# Nanobody variants against a PorT family protein

## The starting design

The starting design was a 123-residue nanobody (VHH) modelled against a PorT family protein from Brachyspira. All structures and binding outcomes described here were computed, and none was measured in an assay.

Target sequence: MKQIRKIILSASMLLMFSITAFAESGFEAILNVPFGASIGIPPKSMKDYFGTSEAGAGFDSGVSAQLGYMIQAGDITAVSILAEVGYAYDTVSFRAKFKDEAGGGSFLIASPIHSLQVGLLPKFNINGLSIGIGGGVKIPMAMSAYYQIEDNRYIANGKTDPVKFNMNDIKNIFKPQVIGYIKLTFDYSIFLSDFFAINAGVYLGYDFMPKTALYTGMFYENPKEETSGTFDVGVQIGLRFGPQPY

Starting nanobody: EVQLLESGGGLVQPGGSLRLSCAASGFQFRLYSMSWVRQAPGKGPEWVSGIIIIDMKKYYADSVKGRFTISRDNSKNTLYLQMNSLRAEDTAVYYCARENPWPRGKEDYFAYRGQGTLVTVSS

Here is the predicted structure of the unmutated complex.
Amino acid sequence: MKQIRKIILSASMLLMFSITAFAESGFEAILNVPFGASIGIPPKSMKDYFGTSEAGAGFDSGVSAQLGYMIQAGDITAVSILAEVGYAYDTVSFRAKFKDEAGGGSFLIASPIHSLQVGLLPKFNINGLSIGIGGGVKIPMAMSAYYQIEDNRYIANGKTDPVKFNMNDIKNIFKPQVIGYIKLTFDYSIFLSDFFAINAGVYLGYDFMPKTALYTGMFYENPKEETSGTFDVGVQIGLRFGPQPY
Amino acid sequence: EVQLLESGGGLVQPGGSLRLSCAASGFQFRLYSMSWVRQAPGKGPEWVSGIIIIDMKKYYADSVKGRFTISRDNSKNTLYLQMNSLRAEDTAVYYCARENPWPRGKEDYFAYRGQGTLVTVSS
């Protein structure tokens, strides 16, 4: 009886502290739109075939909701624990240049990918500044692929029509059918009212691309499936709802 | 619309030679890898040879290596197959095909092909 009453009293005090911390903190939501570039890290087989390989650049964007809780930590500091769910648009691209005695050219292959993004984005807030370190997965829902040739030796200049792939196609293309990601964010919130801000900043991300032969397999009799990656870099703008960290 | 027209087939004696041509239109020929596929009577299609864009690398089925030569002329939108030392087992309808760089399955490799040209190797 005494031990049970002590446990109940201790639990009641922990609940009171939890309620008090909850009242000084609050729900946070951000509607976020990134705009930037995806910078592809070419697979080894690209260099093996062409003798050269280069990063390609493509468009990176999306729209997401970042949802969670901000815990006030000091007068001007707070910690936000956010989940991020949304749509990600990434372009994986690689380039190779080639030259012989008759002239030279370039080959570009590109693959826009439409994904469901799910992850976590903890942030540290100092006044209006937020620094986030996040990660999660992108689940490809649809993608396409095309290539572009500039070849002055044969006047072979042009871009193919994109070939489209649905989710069922992608499971035979990506192994596994999941893209891991990490990102770093630096945002500033300008509060226009007690619970509403314009949020703007920059992001740097990395996508861990699964094994695939999509990008170089057409050049090999026995293509190898290889991993690659992309750096994502850009700016983002959003609408922030929730308590001020200051 | 993609159009491929094979020509140059006919009757030839064993050990003879034949040169097939394929005229391409309705697409940017120079942007695509090309193949020859053959189909003997009562059999499924068999890949014979391919030529890859960019460096013009050439591939051959084991059954034709050293006897057949694939080539292309992008200025004429034409694919060629030089067939030497012909054998009775080379008797087939030969199709020109635009390779699919991202096939969903084996049947998808040959989705863009012409009507074919018959090669008969017989005494």

Numbering is sequential along each chain and follows no antibody scheme. The nanobody's CDR1 lay along target strands around Tyr147 and Gly158, while CDR2 met an aromatic region including target Tyr49, Phe98 and Phe219. In CDR3, Trp102 sat among target Ile109, Ala145, Tyr146, Tyr147, Val163, Phe165, Leu214 and Met218, and Arg104 formed a salt bridge with target Asp169.

All edits were to the nanobody. Each mutant was made from and compared with the baseline, the best design up to that point.

## Leu31→Asp

In CDR1, Leu31 rested against target Ile149, Gly158 and Thr160, its backbone hydrogen-bonded to target Tyr147. The aspartate mutant was predicted to associate less readily than the baseline. No reliable pose emerged, but burying a carboxylate in place of leucine was probably costly.

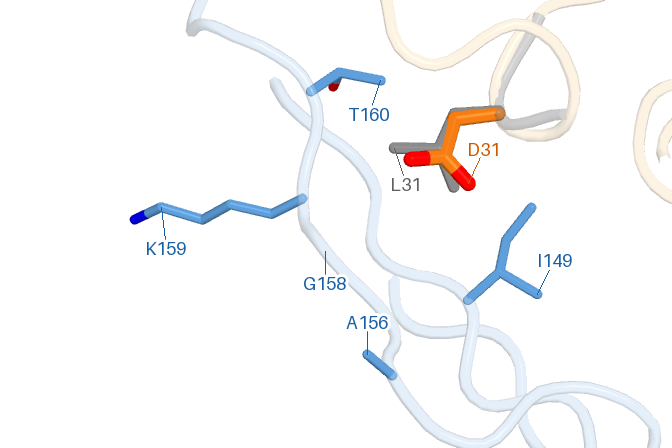
Leu31→Asp, with the old side chain gray, the new one orange, and target residues including Ile149, Gly158 and Thr160 blue. Throughout, dashed lines are the polar contacts of just the one model drawn; some don't hold up in repeat predictions, and the text doesn't count them.

## Leu31→Tyr and Ile53→Pro

Tyrosine replaced Leu31, and proline replaced CDR2 Ile53, which had touched target Tyr147 and Ile149. By the model's reckoning, this was a weaker binder than the baseline. Its placement was uncertain, and either the bulky ring or proline's backbone constraint could have been responsible.

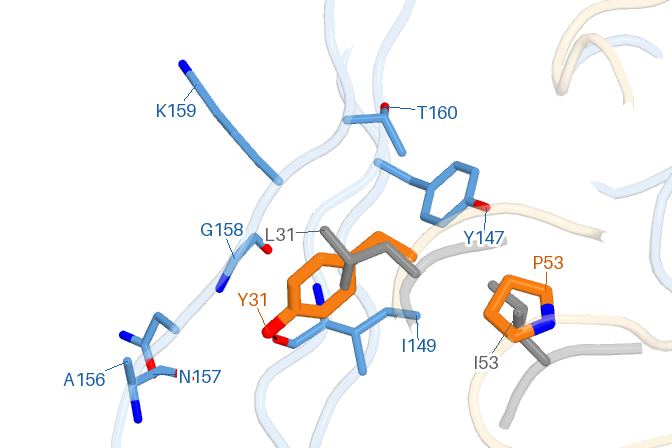
Leu31→Tyr and Ile53→Pro beside target Tyr147, Ile149 and Ala156 to Thr160.

## Lys57→Met and Pro101→Tyr

CDR2 Lys57, which grazed target Tyr49, became methionine, and CDR3 Pro101, which lay against target Tyr147 and Met218, became tyrosine. Predicted affinity fell far below the baseline's, and the complex could not be modelled confidently. Proline may have shaped the loop beside Trp102, although the edits were not separated.

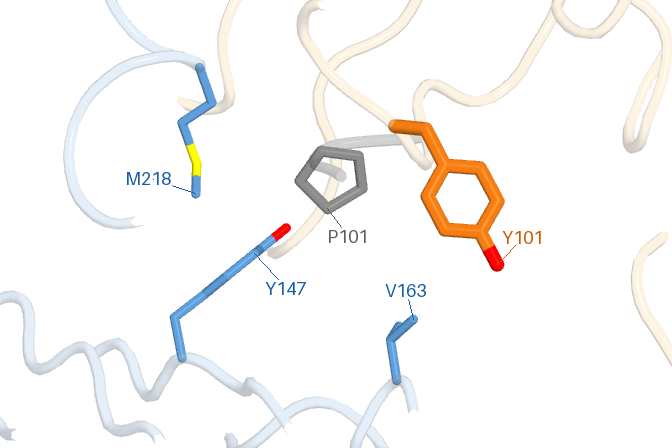
Pro101→Tyr, laid onto the earlier design's pose, with target Tyr147, Val163 and Met218.

## Leu31→Phe

This edit kept position 31 hydrophobic but enlarged the side chain that had met target Ile149 and Gly158. According to the prediction, it made the nanobody worse at holding the target. No dependable pose was obtained, but the result suggested that shape mattered as well as hydrophobicity.

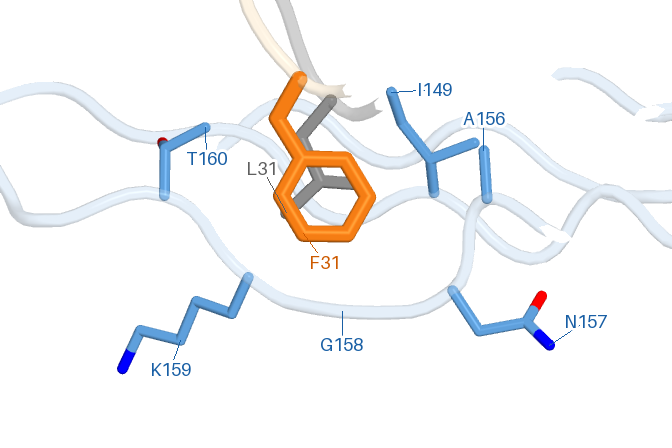
Leu31→Phe near target Ile149 and Ala156 to Thr160.

## Asp55→Met and Trp102→Val

Methionine replaced CDR2 Asp55, a hydrogen-bond partner of target Tyr49. Valine replaced Trp102, which had filled its hydrophobic site and hydrogen-bonded to the backbone of target Leu214. The pair was predicted to be strongly affinity-reducing, with no settled binding geometry. Valine probably left much of that site empty, though the edit at 55 may have contributed.

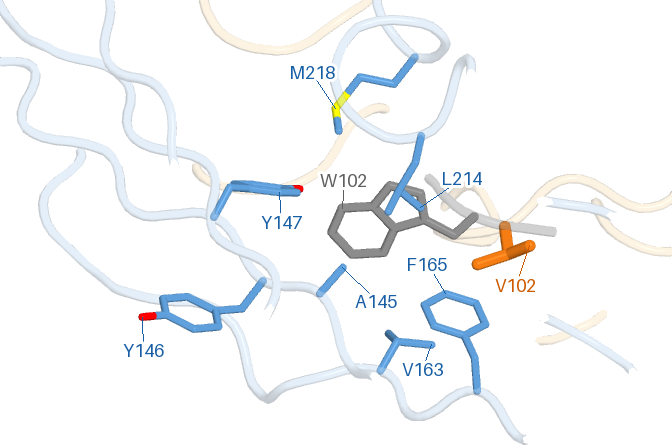
Trp102→Val, superimposed on the earlier design's pose, with target Tyr147, Val163, Phe165 and Leu214.

## Leu31→Phe and Met56→Gly

Phenylalanine at 31 was combined with glycine in place of CDR2 Met56, which had leaned on target Tyr154. Modelled with the target, the mutant seemed a weaker binder than the baseline, and its pose was unresolved. Leu31→Phe had been unfavorable alone, so the effect of glycine remained unclear.

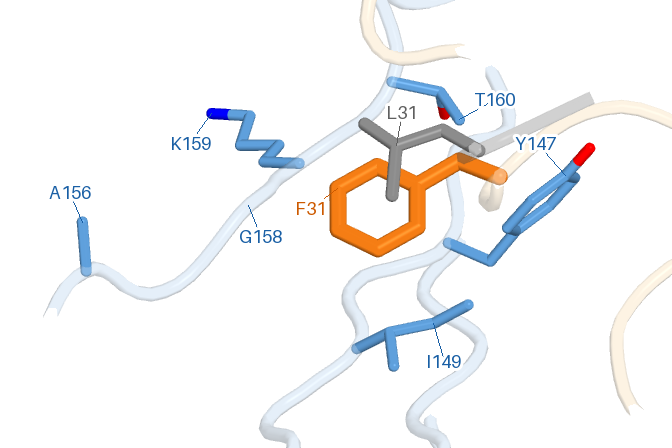
Leu31→Phe in the double mutant, with target Tyr147, Ile149 and Gly158.

## Ile53→Asp

Aspartate introduced a charge where Ile53 had contacted target Tyr147 and Ile149. The mutant was predicted to associate about as readily as the baseline and was not retained. Asp53 only brushed target Ile149, but nanobody Tyr32 gained a hydrogen bond to the backbone of target Asp161, and nanobody Arg98 formed a salt bridge with the same residue. These gains may have offset the lost packing.

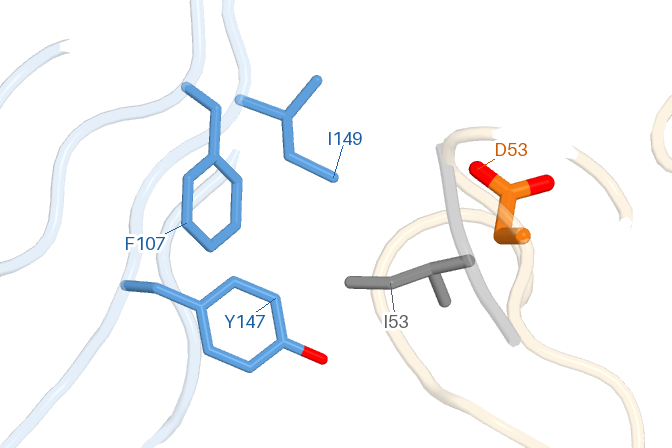
Ile53→Asp alongside target Phe107, Tyr147 and Ile149.

## Asp55→Asn

Asp55, which packed against and hydrogen-bonded to target Tyr49, was exchanged for its neutral amide counterpart. The model judged this mutant a stronger binder, and it replaced the starting design as the baseline.

Asn55 lay against target Phe98 and Asp100 and hydrogen-bonded to target Arg153 and the Lys99 backbone. Unlike a carboxylate, an amide can donate hydrogen bonds and would not be repelled by target Asp100, which plausibly explained the gain. Elsewhere, nanobody Leu31 reached target Asn157, while nanobody Ile54 left target Ile149 and Trp102 lost its hydrogen bond to target Leu214.

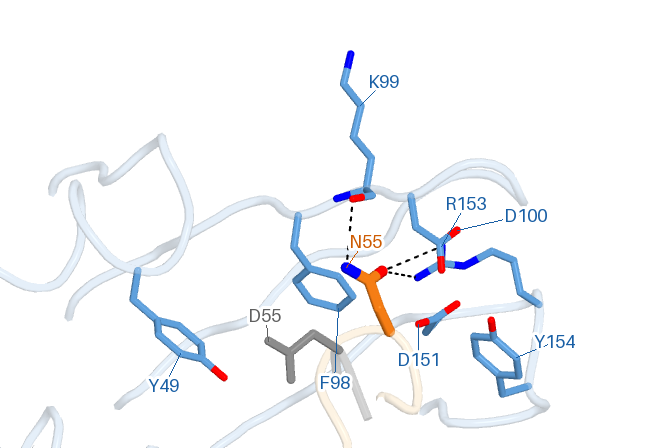
Asp55→Asn among target Tyr49, Phe98, Lys99, Asp100 and Arg153.

## Trp102→Ser and Tyr109→Phe

In CDR3, serine replaced the extensively packed Trp102, and phenylalanine replaced Tyr109, which had touched target Tyr220. Computed affinity decreased sharply relative to the Asn55 baseline, and no trustworthy pose resulted. Losing an indole probably mattered more than losing a hydroxyl, but this mutant could not distinguish the two.

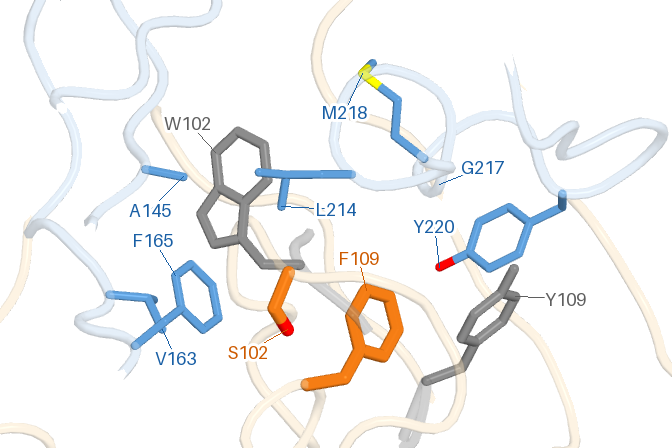
Trp102→Ser and Tyr109→Phe with target Val163, Phe165, Leu214 and Tyr220.

## Tyr59→Trp

CDR2 Tyr59, in only glancing contact with target Tyr220 and Glu221 in this baseline, became tryptophan. The prediction was that the nanobody would be far worse at holding the target. Trp59 skimmed target Glu221, and nanobody Asn55 lost its packing against target Phe98. These modest changes did not explain so large a decline.

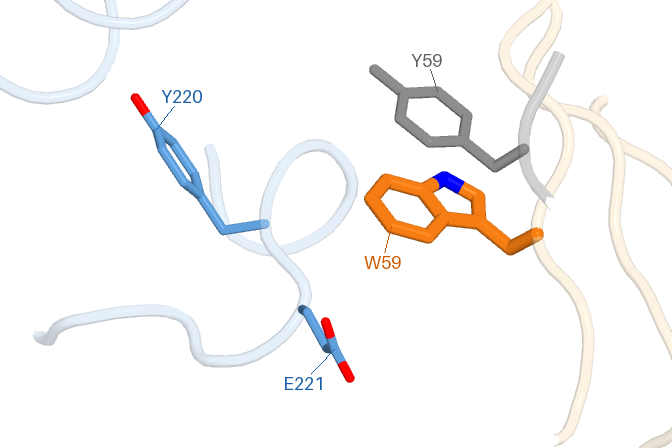
Tyr59→Trp next to target Tyr220 and Glu221.

## Asn55→Asp and Met56→Gly

Asn55, engaged with target Phe98 to Asp100 and Arg153, reverted to aspartate, while Met56, on target Tyr154, became glycine. Together the edits were computed to be affinity-reducing.

Asp55 returned to target Tyr49, and Gly56 made no lasting contact. Nanobody Tyr59 regained a hydrogen bond to the backbone of target Phe219, but framework Asn74 lost one to the backbone of target Tyr154. The outcome was consistent with a preference for the amide at 55, although glycine may also have loosened the loop.

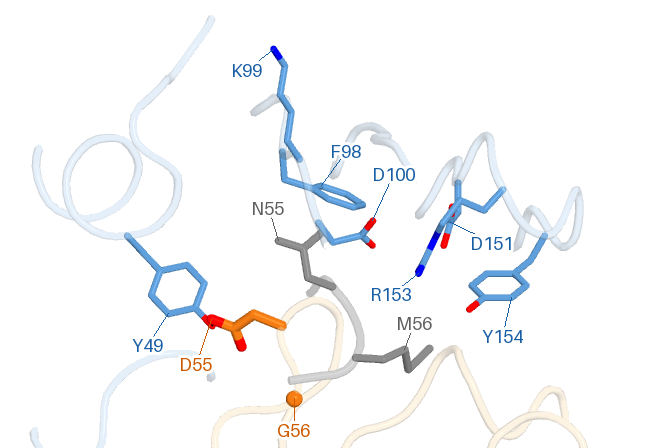
Asn55→Asp and Met56→Gly with target Tyr49, Phe98, Asp100 and Tyr154.

## Gln28→Thr and Leu31→Phe

CDR1 Gln28, lightly touching target Lys159 to Asp161, became threonine, and Leu31, now lying along target Asn157 to Thr160, became phenylalanine. In the modelled complex, the mutant appeared to bind more weakly than the baseline.

Thr28 found no steady partner, while Phe31 kept the backbone hydrogen bond to target Tyr147 and met target Ile149 and Gly158. The pose shifted, bringing nanobody Ile52 and Ile53 onto target Phe219 and taking Asn55 off target Phe98. The larger ring may have forced this movement, though a role for threonine was not excluded.

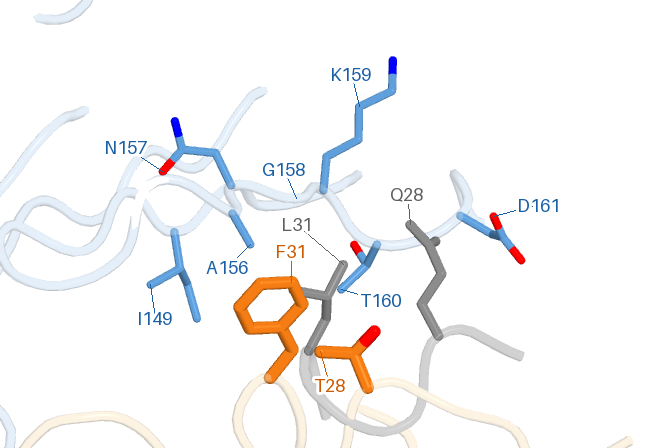
Gln28→Thr and Leu31→Phe beside target Ile149 and Ala156 to Asp161.

## Leu31→Gln

Glutamine placed a neutral polar group where Leu31 had covered target Asn157 to Thr160. The mutant was expected to associate far less readily than the baseline and could not be positioned reliably. This suggested that polarity suited the site poorly even without a charge.

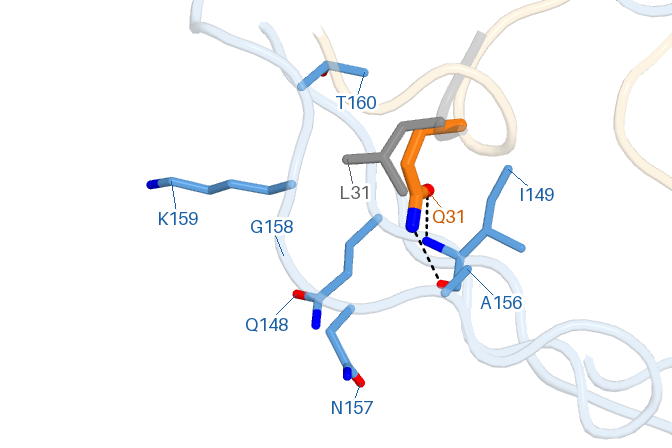
Leu31→Gln with target Gln148, Ile149 and Ala156 to Thr160.

## Ser33→Asn

CDR1 Ser33, which had no persistent contact with the target, was lengthened to asparagine. By the model's estimate, the mutant was a stronger binder, and it became the baseline, carrying Asn33 and Asn55. Asn33 hydrogen-bonded to the backbone of target Met218, in a helix. The amide apparently spanned a gap too wide for serine.

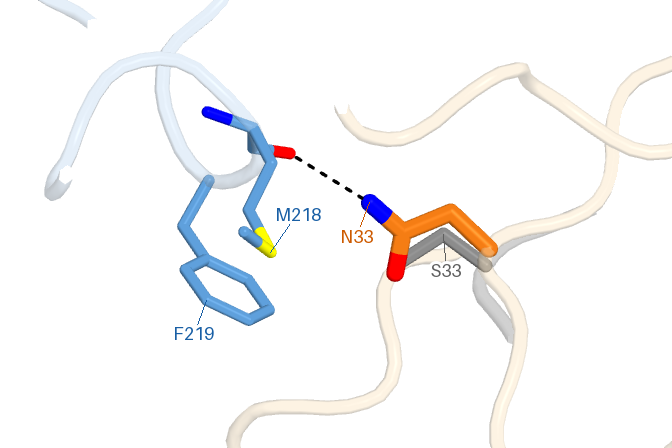
Ser33→Asn near target Met218 and Phe219.

## Trp102→Met

Methionine replaced Trp102, then surrounded by target Ala145 to Tyr147, Val163, Phe165 and Leu214. Predicted affinity dropped steeply from the baseline, and no convincing pose was found. This edit isolated position 102 and implied that a flexible hydrophobic chain could not substitute for the broad, rigid indole.

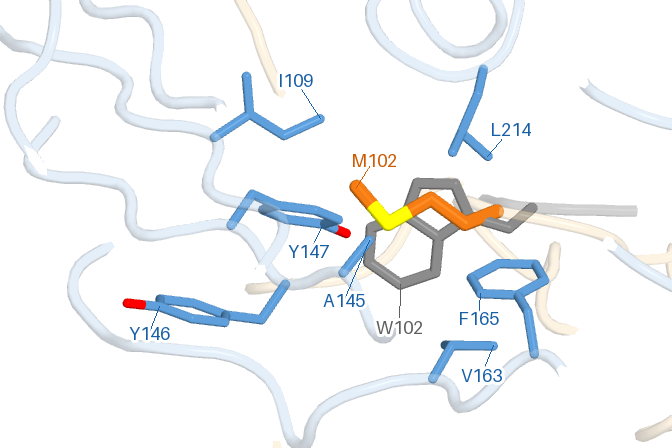
Trp102→Met among target Ile109, Tyr147, Val163, Phe165 and Leu214.

## Tyr59→Arg and Arg104→Asn

Tyr59, resting on target Glu221, became arginine. Arg104, which formed a salt bridge with target Asp169 and a hydrogen bond to the backbone of target Lys164, became asparagine. According to the prediction, the pair made the nanobody better at holding the target, and both edits entered the baseline.

Arg59 made no stable contact, whereas Asn104 settled against target Ile173. Nanobody Pro103 gained packing with target Ala213, Gly217 and Pro223, while Ile54 left target Phe50 and Pro101 left target Met218. A shorter residue at 104 may have let CDR3 reseat, but neither edit could be credited alone.

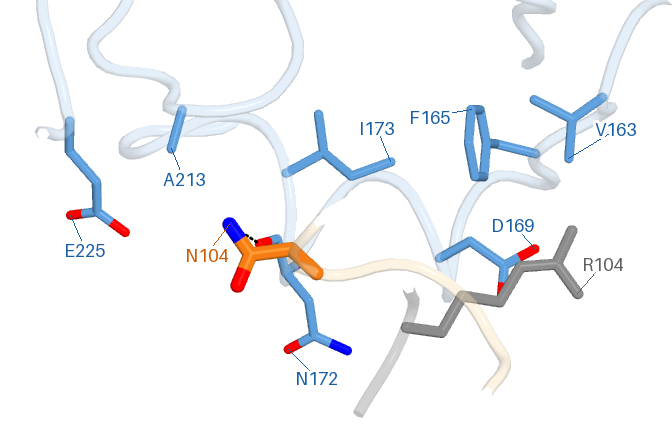
Arg104→Asn with target Phe165, Asp169, Asn172 and Ile173.

## Asn33→Tyr

Tyrosine replaced Asn33, the hydrogen-bond partner of the target's Met218 backbone. The edit was predicted to be strongly affinity-reducing. Tyr33 packed against target Met218 without that bond. Nanobody Pro101 and Trp102 also gained contact with that methionine while Ile53 lost it, and in CDR1, Gln28 lost a hydrogen bond to target Lys159 and Leu31 left target Thr160. The ring probably crowded the site and displaced CDR1.

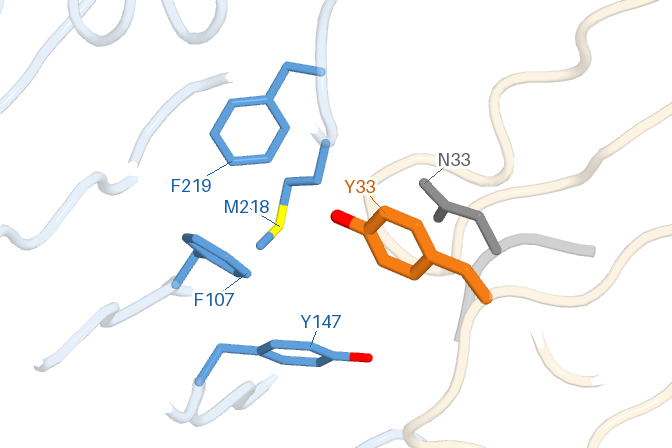
Asn33→Tyr beside target Phe107, Tyr147, Met218 and Phe219.

## The final design

The best design carried Ser33→Asn, Asp55→Asn, Tyr59→Arg and Arg104→Asn. It was predicted to bind far better than the start, with a confidently modelled interface. Nanobody Lys106 supplied the salt bridge to target Asp169 and the hydrogen bond to the target's Lys164 backbone that Arg104 had once made.

Final nanobody: EVQLLESGGGLVQPGGSLRLSCAASGFQFRLYNMSWVRQAPGKGPEWVSGIIIINMKKRYADSVKGRFTISRDNSKNTLYLQMNSLRAEDTAVYYCARENPWPNGKEDYFAYRGQGTLVTVSS

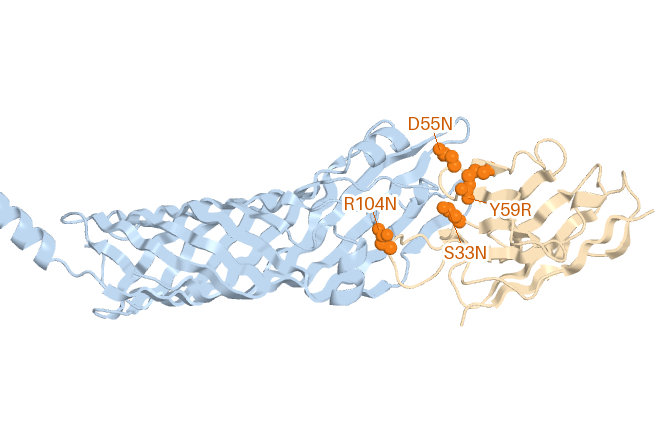
The whole final complex, with the target pale blue, the nanobody pale orange and the side chains that differ from the start as orange spheres.

## What the target wants from a binder

The predictions favored an interface anchored by Trp102 in the hydrophobic site around target Tyr147, Val163 and Leu214, flanked by Pro101 and Pro103, with Leu31 providing a medium-sized aliphatic side chain over target Gly158 to Thr160. They also favored short, neutral amides able to reach the target backbone: Asn33 at target Met218 and Asn55 at target Lys99. Arg59 and Asn104 were supported only as a pair, with a positive side chain still facing target Asp169. Position 53 tolerated aspartate.

They argued against smaller replacements for Trp102, against charged, polar or aromatic residues at nanobody position 31, and against tyrosine at 33, aspartate at 55 and tryptophan at 59. Proline at 53, glycine at 56 and tyrosine at 101 appeared only in unfavorable pairs, so the case against them was less certain.